Side-chain replacements in a minibinder against sigma-70

The target was the bacterial RNA polymerase subunit sigma-70.

Target sequence: MDIDFLLLQRMKRGDENAFDVFVRKYYKEILNYCNYHCPDTSTAEDLTQETFLRFFEKLSDYRYMGKTKNYLYTIAGNLCRDSYKKIRESLLEEQSLEIQDCLHPPETDELLNRLTIKAALDRLPAELREVIILYYFQELKLTEISSTLQIGLPLVKYRVKQAKTHLERLLREE

Starting binder sequence: PTLQQSLRALQDEYVAKMVSKSGEEFKRLLKEFAKAADRVLARHGYSPEFRKRSMAAMLRVLLRRVEKARAQ

Predicted structure:
Amino acid sequence: MDIDFLLLQRMKRGDENAFDVFVRKYYKEILNYCNYHCPDTSTAEDLTQETFLRFFEKLSDYRYMGKTKNYLYTIAGNLCRDSYKKIRESLLEEQSLEIQDCLHPPETDELLNRLTIKAALDRLPAELREVIILYYFQELKLTEISSTLQIGLPLVKYRVKQAKTHLERLLREE
Amino acid sequence: PTLQQSLRALQDEYVAKMVSKSGEEFKRLLKEFAKAADRVLARHGYSPEFRKRSMAAMLRVLLRRVEKARAQ
């Protein structure tokens, strides 16, 4: 039995504590995912918040237990893609304006390591980047990735293999 | 302004107010934030039930940002 089944039943009954438990259970995981897709942590926190709000908006319609994580990732992925598109469009419109993205000083070795990995991920084709983030950094099963991205399991396996090879090469070149 | 923009602005305001506070002052500011966030959701047309459900996520984000700001 999926532990989320009991939690979701409490949430559907309006148990406010269950909503807090649910957010705390998935918050770090969704934030980590959004961080791999966003230019800064502040943006990732906003998208994480919106992911939960979108899920709660549809809670009464949610009928499938044990797939909550997949649904959260689907929402987060859509929001991250929409955010990336808007950032890209904004940068093109500000062609005559300087972009100020260096207002944050370097803080820790963990931050520098995250930026190095993120830079390597950003050099991957988008479809390979998404599967490797889900597989290695969010530790989703291949079947969960297949469901989340709505692509066949053979294609997921192929993309993970290709992404692994490319990422290892990119990180070695550093 | 969008819901996301309104919530971000509100959270930034309250992080600044709350980072140096503790005890009853912190609790009072947290309650003030909750009321303001509820009004933001209401202005965007959300039902009382949705606003109640959503408060946990908005508070969690606020509290994490306060903790992060204090560590700096």

All structures and binding outcomes below were predicted, and none was measured.

The first mutant, Arg8→Lys, altered a residue in the binder's first helix that formed a salt bridge with target Asp46. According to the prediction, it bound far worse than the parent sequence. No reliable binding geometry emerged. Lysine keeps the positive charge, so arginine's reach and branched, hydrogen-bonding tip probably mattered.

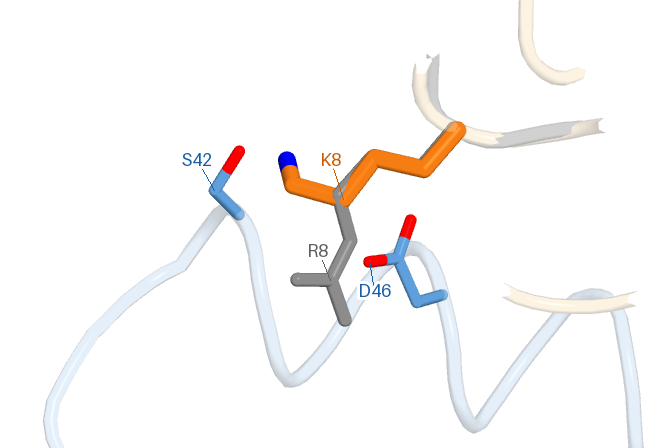
Arg8→Lys laid onto the parent pose near target Ser42 and Asp46, with the old side chain gray, the new one orange and target residues blue. Here and below, any dashes link polar atoms that lie close in one sampled model; only those that persist from model to model count as bonds in the text.

Ala57→Lys changed a third-helix residue that grazed target Val23, Gln49, Phe52, Leu53 and Phe56. The replacement severely compromised predicted affinity. The binder could not be placed with confidence, plausibly because burying a charge among these mostly nonpolar residues is costly.

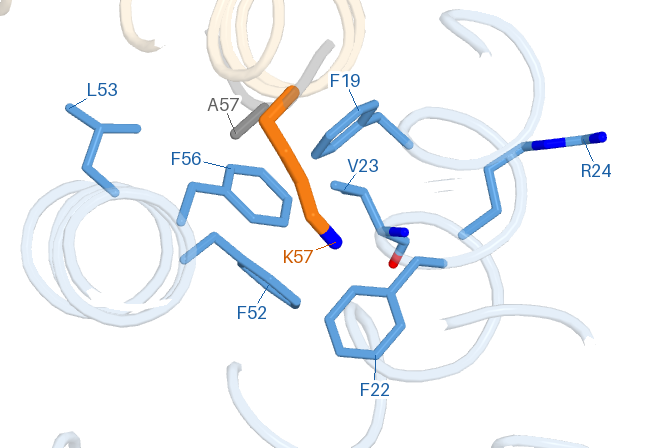
Ala57→Lys laid onto the parent pose near target Val23, Phe52, Leu53 and Phe56.

Arg53→Glu replaced a third-helix arginine that lay against target Phe19, Phe56 and Leu59 and hydrogen-bonded to the Phe56 backbone. When it was introduced into the parent sequence, computed binding was greatly weakened. The new contacts were uncertain, but glutamate is shorter and cannot donate the same hydrogen bond, which may explain the loss.

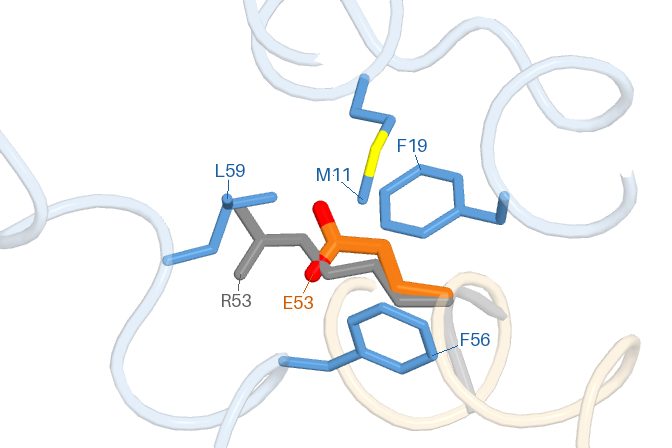
Arg53→Glu laid onto the parent pose near target Phe19, Phe56 and Leu59.

Ser54→Trp enlarged the next binder residue, which only brushed target Leu53 and Phe56. In this mutant, the binder's modelled hold on the target was far weaker. No dependable complex resulted, perhaps because the bulky indole ring did not fit.

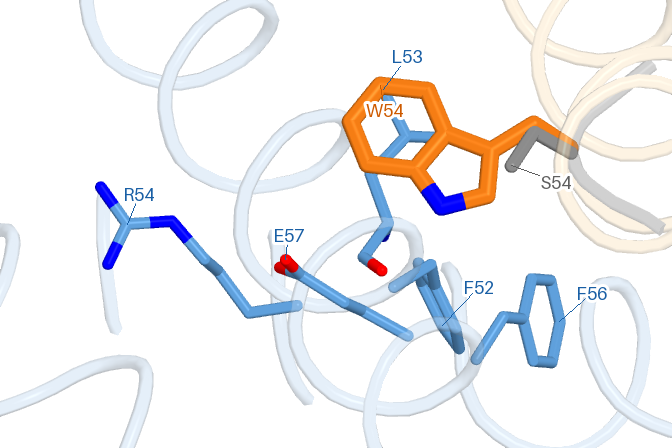
Ser54→Trp laid onto the parent pose near target Leu53, Phe56 and Glu57.

Arg53→Ile put a branched hydrocarbon in place of the arginine that contacted target Phe19, Phe56 and Leu59. Relative to the parent sequence, it was predicted to strongly disfavor complex formation. Its placement was unresolved. Like glutamate, isoleucine lacks arginine's length and donor groups, and nonpolar character apparently could not compensate.

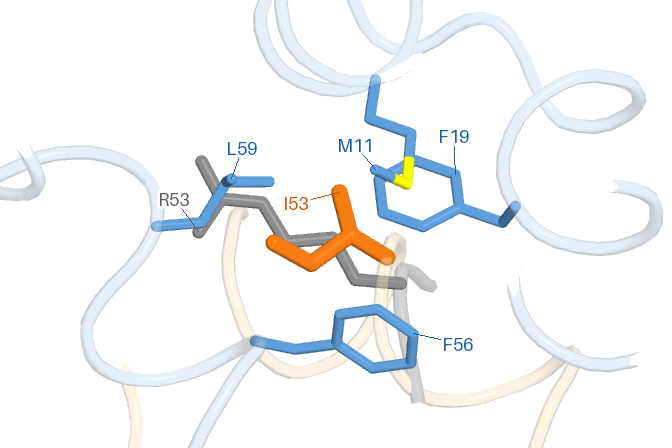
Arg53→Ile beside target Phe19, Phe56 and Leu59.

Gln4→Asp altered a first-helix residue in slight contact with target Asp46 and Glu50. The mutant was predicted to bind much worse than the parent sequence. It had no well-defined position on the target. Glutamine's neutral, flexible side chain may suit this spot, whereas aspartate would bring negative charge toward two carboxylates.

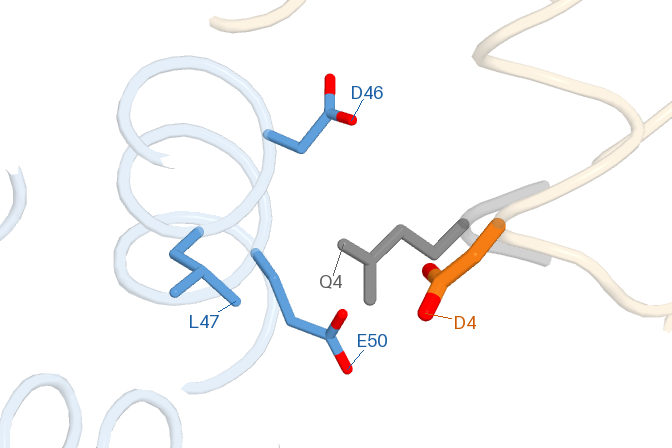
Gln4→Asp laid onto the parent pose near target Asp46 and Glu50.

Gln11→Met removed a first-helix amide that hydrogen-bonded to target Gln49. The replacement sharply reduced computed affinity. No trustworthy contacts could be assigned. Methionine is similar in size to glutamine, so the missing polar group was the likely cause.

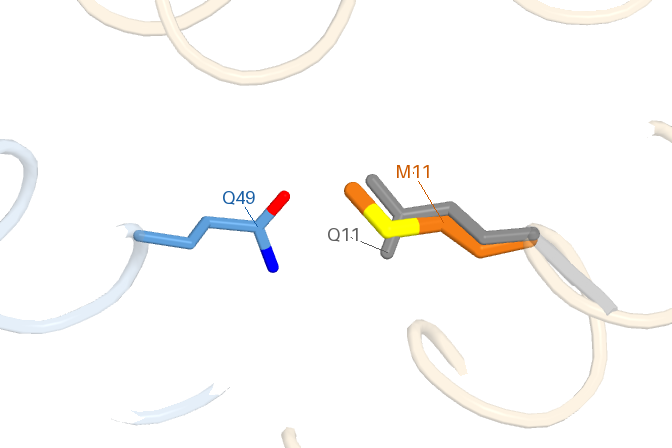
Gln11→Met laid onto the parent pose near target Gln49.

Gln11→Ser exchanged the same partner of target Gln49 for a small hydroxyl side chain. With this replacement in the parent sequence, predicted binding was weakened. The bound arrangement was again uncertain. Serine can form hydrogen bonds, which may be why it cost less than methionine, but it was probably too short to stand in for glutamine.

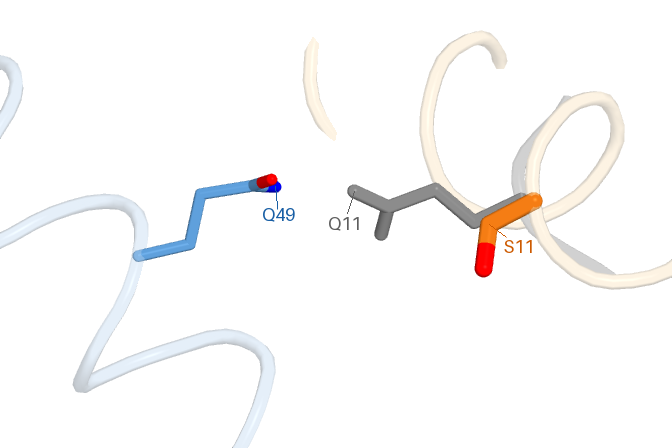
Gln11→Ser beside target Gln49.

Gln72→Tyr changed the binder's C-terminal loop residue, which had no persistent contact with the target. The binder's predicted hold was essentially unchanged. Tyrosine found no lasting partner either, as expected outside the interface, and the starting design remained the parent sequence.

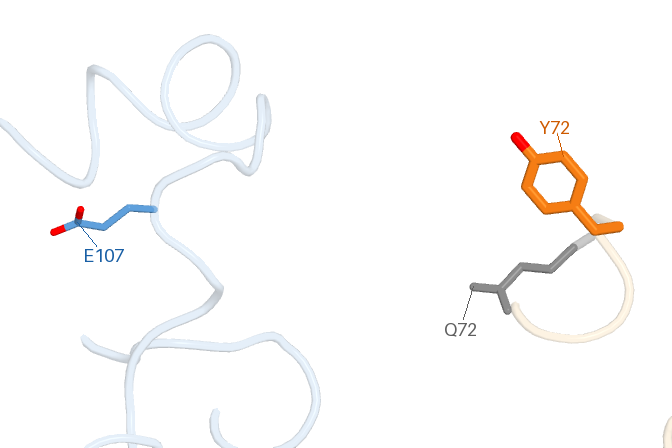
Gln72→Tyr shown with target Glu107.

Phe50→Lys replaced a third-helix ring that rested on target Leu53, Phe56 and Glu57. In the calculation, it strongly disfavored complex formation relative to the parent sequence. No convincing binding mode remained. Any attraction between lysine and target Glu57 was presumably too small to repay the lost aromatic packing.

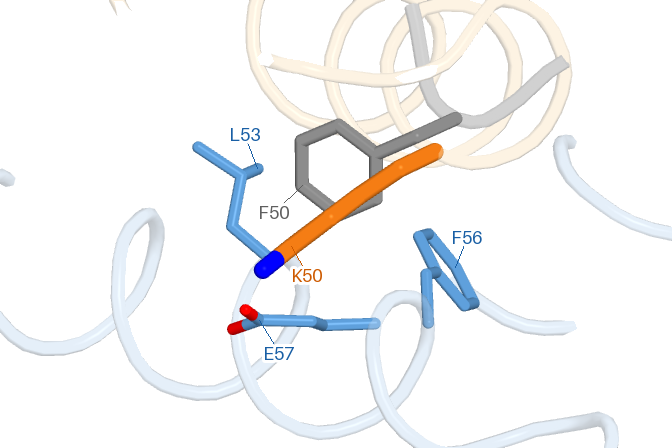
Phe50→Lys laid onto the parent pose near target Leu53, Phe56 and Glu57.

Arg60→Glu reversed the charge of a third-helix residue lying against target Val23, Arg24 and Tyr27. According to the prediction, this mutant bound better than the parent sequence. Glutamate kept the contacts with target Val23 and Tyr27 and formed a salt bridge with Arg24, while binder Ala57 settled against target Phe52. Turning a pair of like charges into an attractive pair probably accounted for the gain. The mutant became the parent sequence.

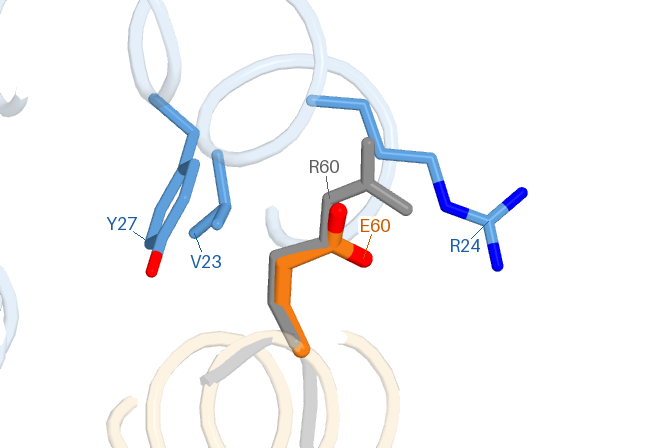
Arg60→Glu beside target Val23, Arg24 and Tyr27.

Gln4→His replaced a glutamine that, in this new parent, hydrogen-bonded to target Gln49 and leaned on Glu50. The replacement badly compromised predicted affinity. Its contacts could not be established. The rigid histidine ring, like the short aspartate, may have been unable to reproduce glutamine's reach and hydrogen bonding.

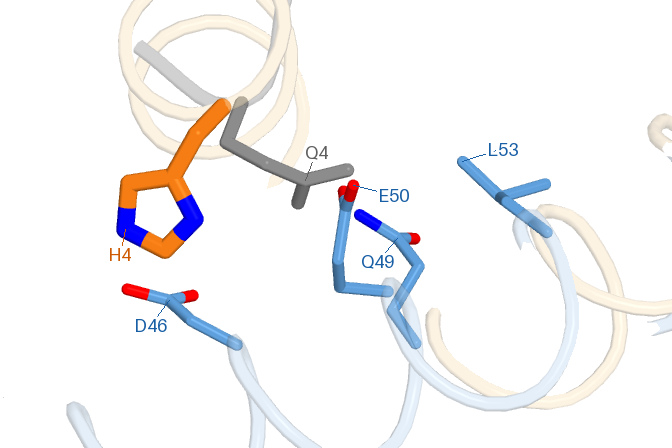
Gln4→His beside target Asp46, Gln49 and Glu50.

Met58→Val shortened a third-helix side chain that only skimmed target Gln49. When it was introduced into the parent sequence, modelled binding improved. Valine made the same marginal contact. Elsewhere, binder Arg8 gained a hydrogen bond to the backbone of target Ser42, and binder Gln4 lost its bond to target Gln49. The helices may have shifted slightly, but the local contacts did not explain the gain. Val58 was carried forward with Glu60.

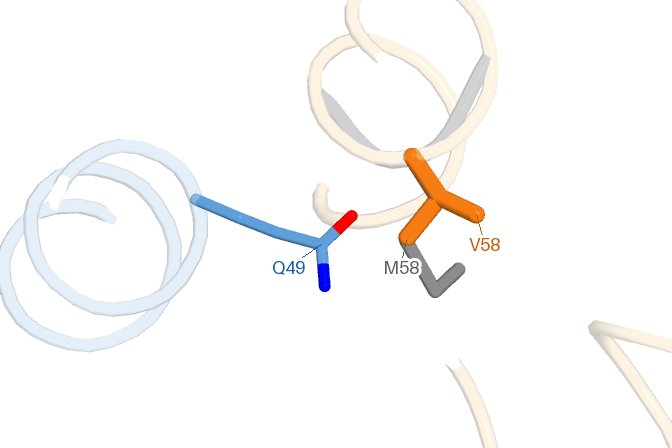
Met58→Val beside target Gln49.

Arg53→Leu replaced the arginine that now packed against target Phe19 and Phe56 and still bonded to the Phe56 backbone. In this mutant, the binder's computed hold was much weaker. Leucine retained only the contact with target Phe19, and binder Ser54 lost its packing against target Leu53. Together with glutamate and isoleucine, it suggested that this position needed both length and a hydrogen-bond donor.

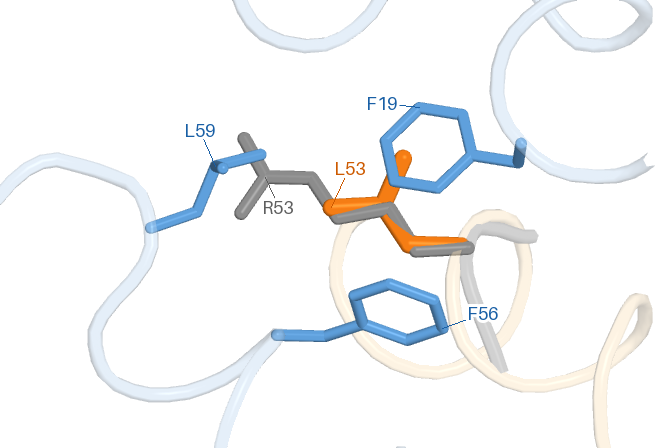
Arg53→Leu beside target Phe19, Phe56 and Leu59.

Ala57→Ile enlarged the alanine that now rested on target Phe52. Relative to the parent sequence, it was predicted to favor complex formation. Isoleucine reached target Val23, Tyr27, Gln49, Phe52, Leu53 and Phe56, and binder Gln4 gained hydrogen bonds to target Asp46 and Gln49. Binder Arg8, Ser54 and Glu60 lost packing against target Ser42, Leu53 and Tyr27, respectively. Isoleucine probably filled a largely nonpolar hollow that alanine left partly empty and that charged lysine did not suit. The replacement was kept.

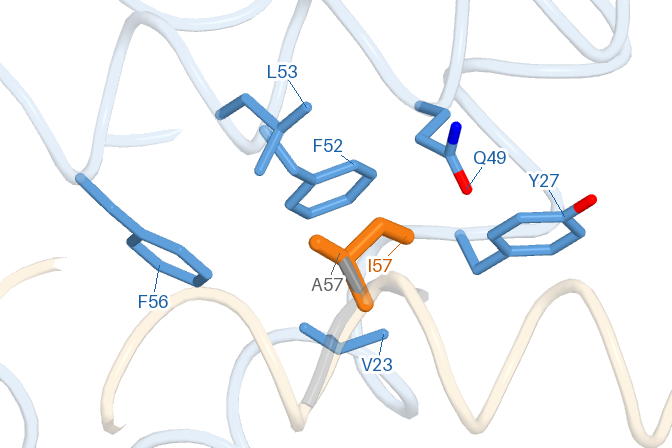
Ala57→Ile among target Val23, Tyr27, Gln49, Phe52, Leu53 and Phe56.

The best design overall was Ala57→Ile/Met58→Val/Arg60→Glu. It was predicted to bind far better than the starting design, through a confidently modelled interface.

Final binder sequence: PTLQQSLRALQDEYVAKMVSKSGEEFKRLLKEFAKAADRVLARHGYSPEFRKRSMAIVLEVLLRRVEKARAQ

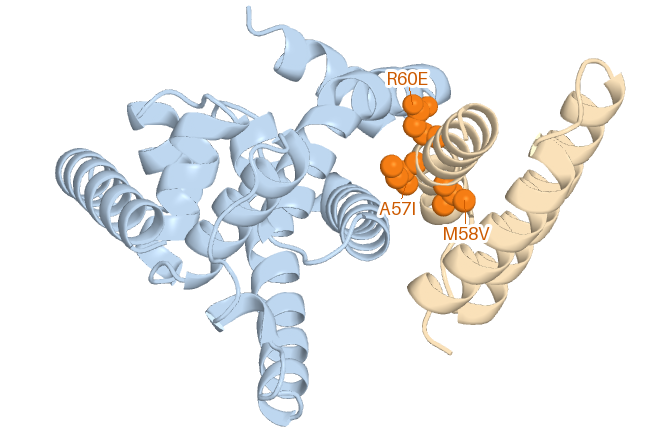
The whole final complex, with the target pale blue, the binder pale orange and the side chains that differ from the start as orange spheres.

For this target, the predictions favored a nonpolar core on the binder's third helix, with an aromatic ring at position 50 against target Leu53 and Phe56, and isoleucine at 57 in the hollow around target Phe52. On the same helix they favored arginine at 53 to reach the target's Phe56 backbone, glutamate at 60 opposite target Arg24 and, for unclear reasons, valine at 58. On the first helix they preferred arginine at 8 for target Asp46, and glutamines at 4 and 11 for target Gln49. Binder Ala56, Val61 and Arg64 added packing, and binder Arg65 and Lys68 paired with target Glu45, although none of these was varied. The predictions argued against lysine in the nonpolar core, tryptophan at 54, and exchanging the long polar side chains at 4, 8, 11 and 53 for ones that lacked their reach or hydrogen-bonding groups.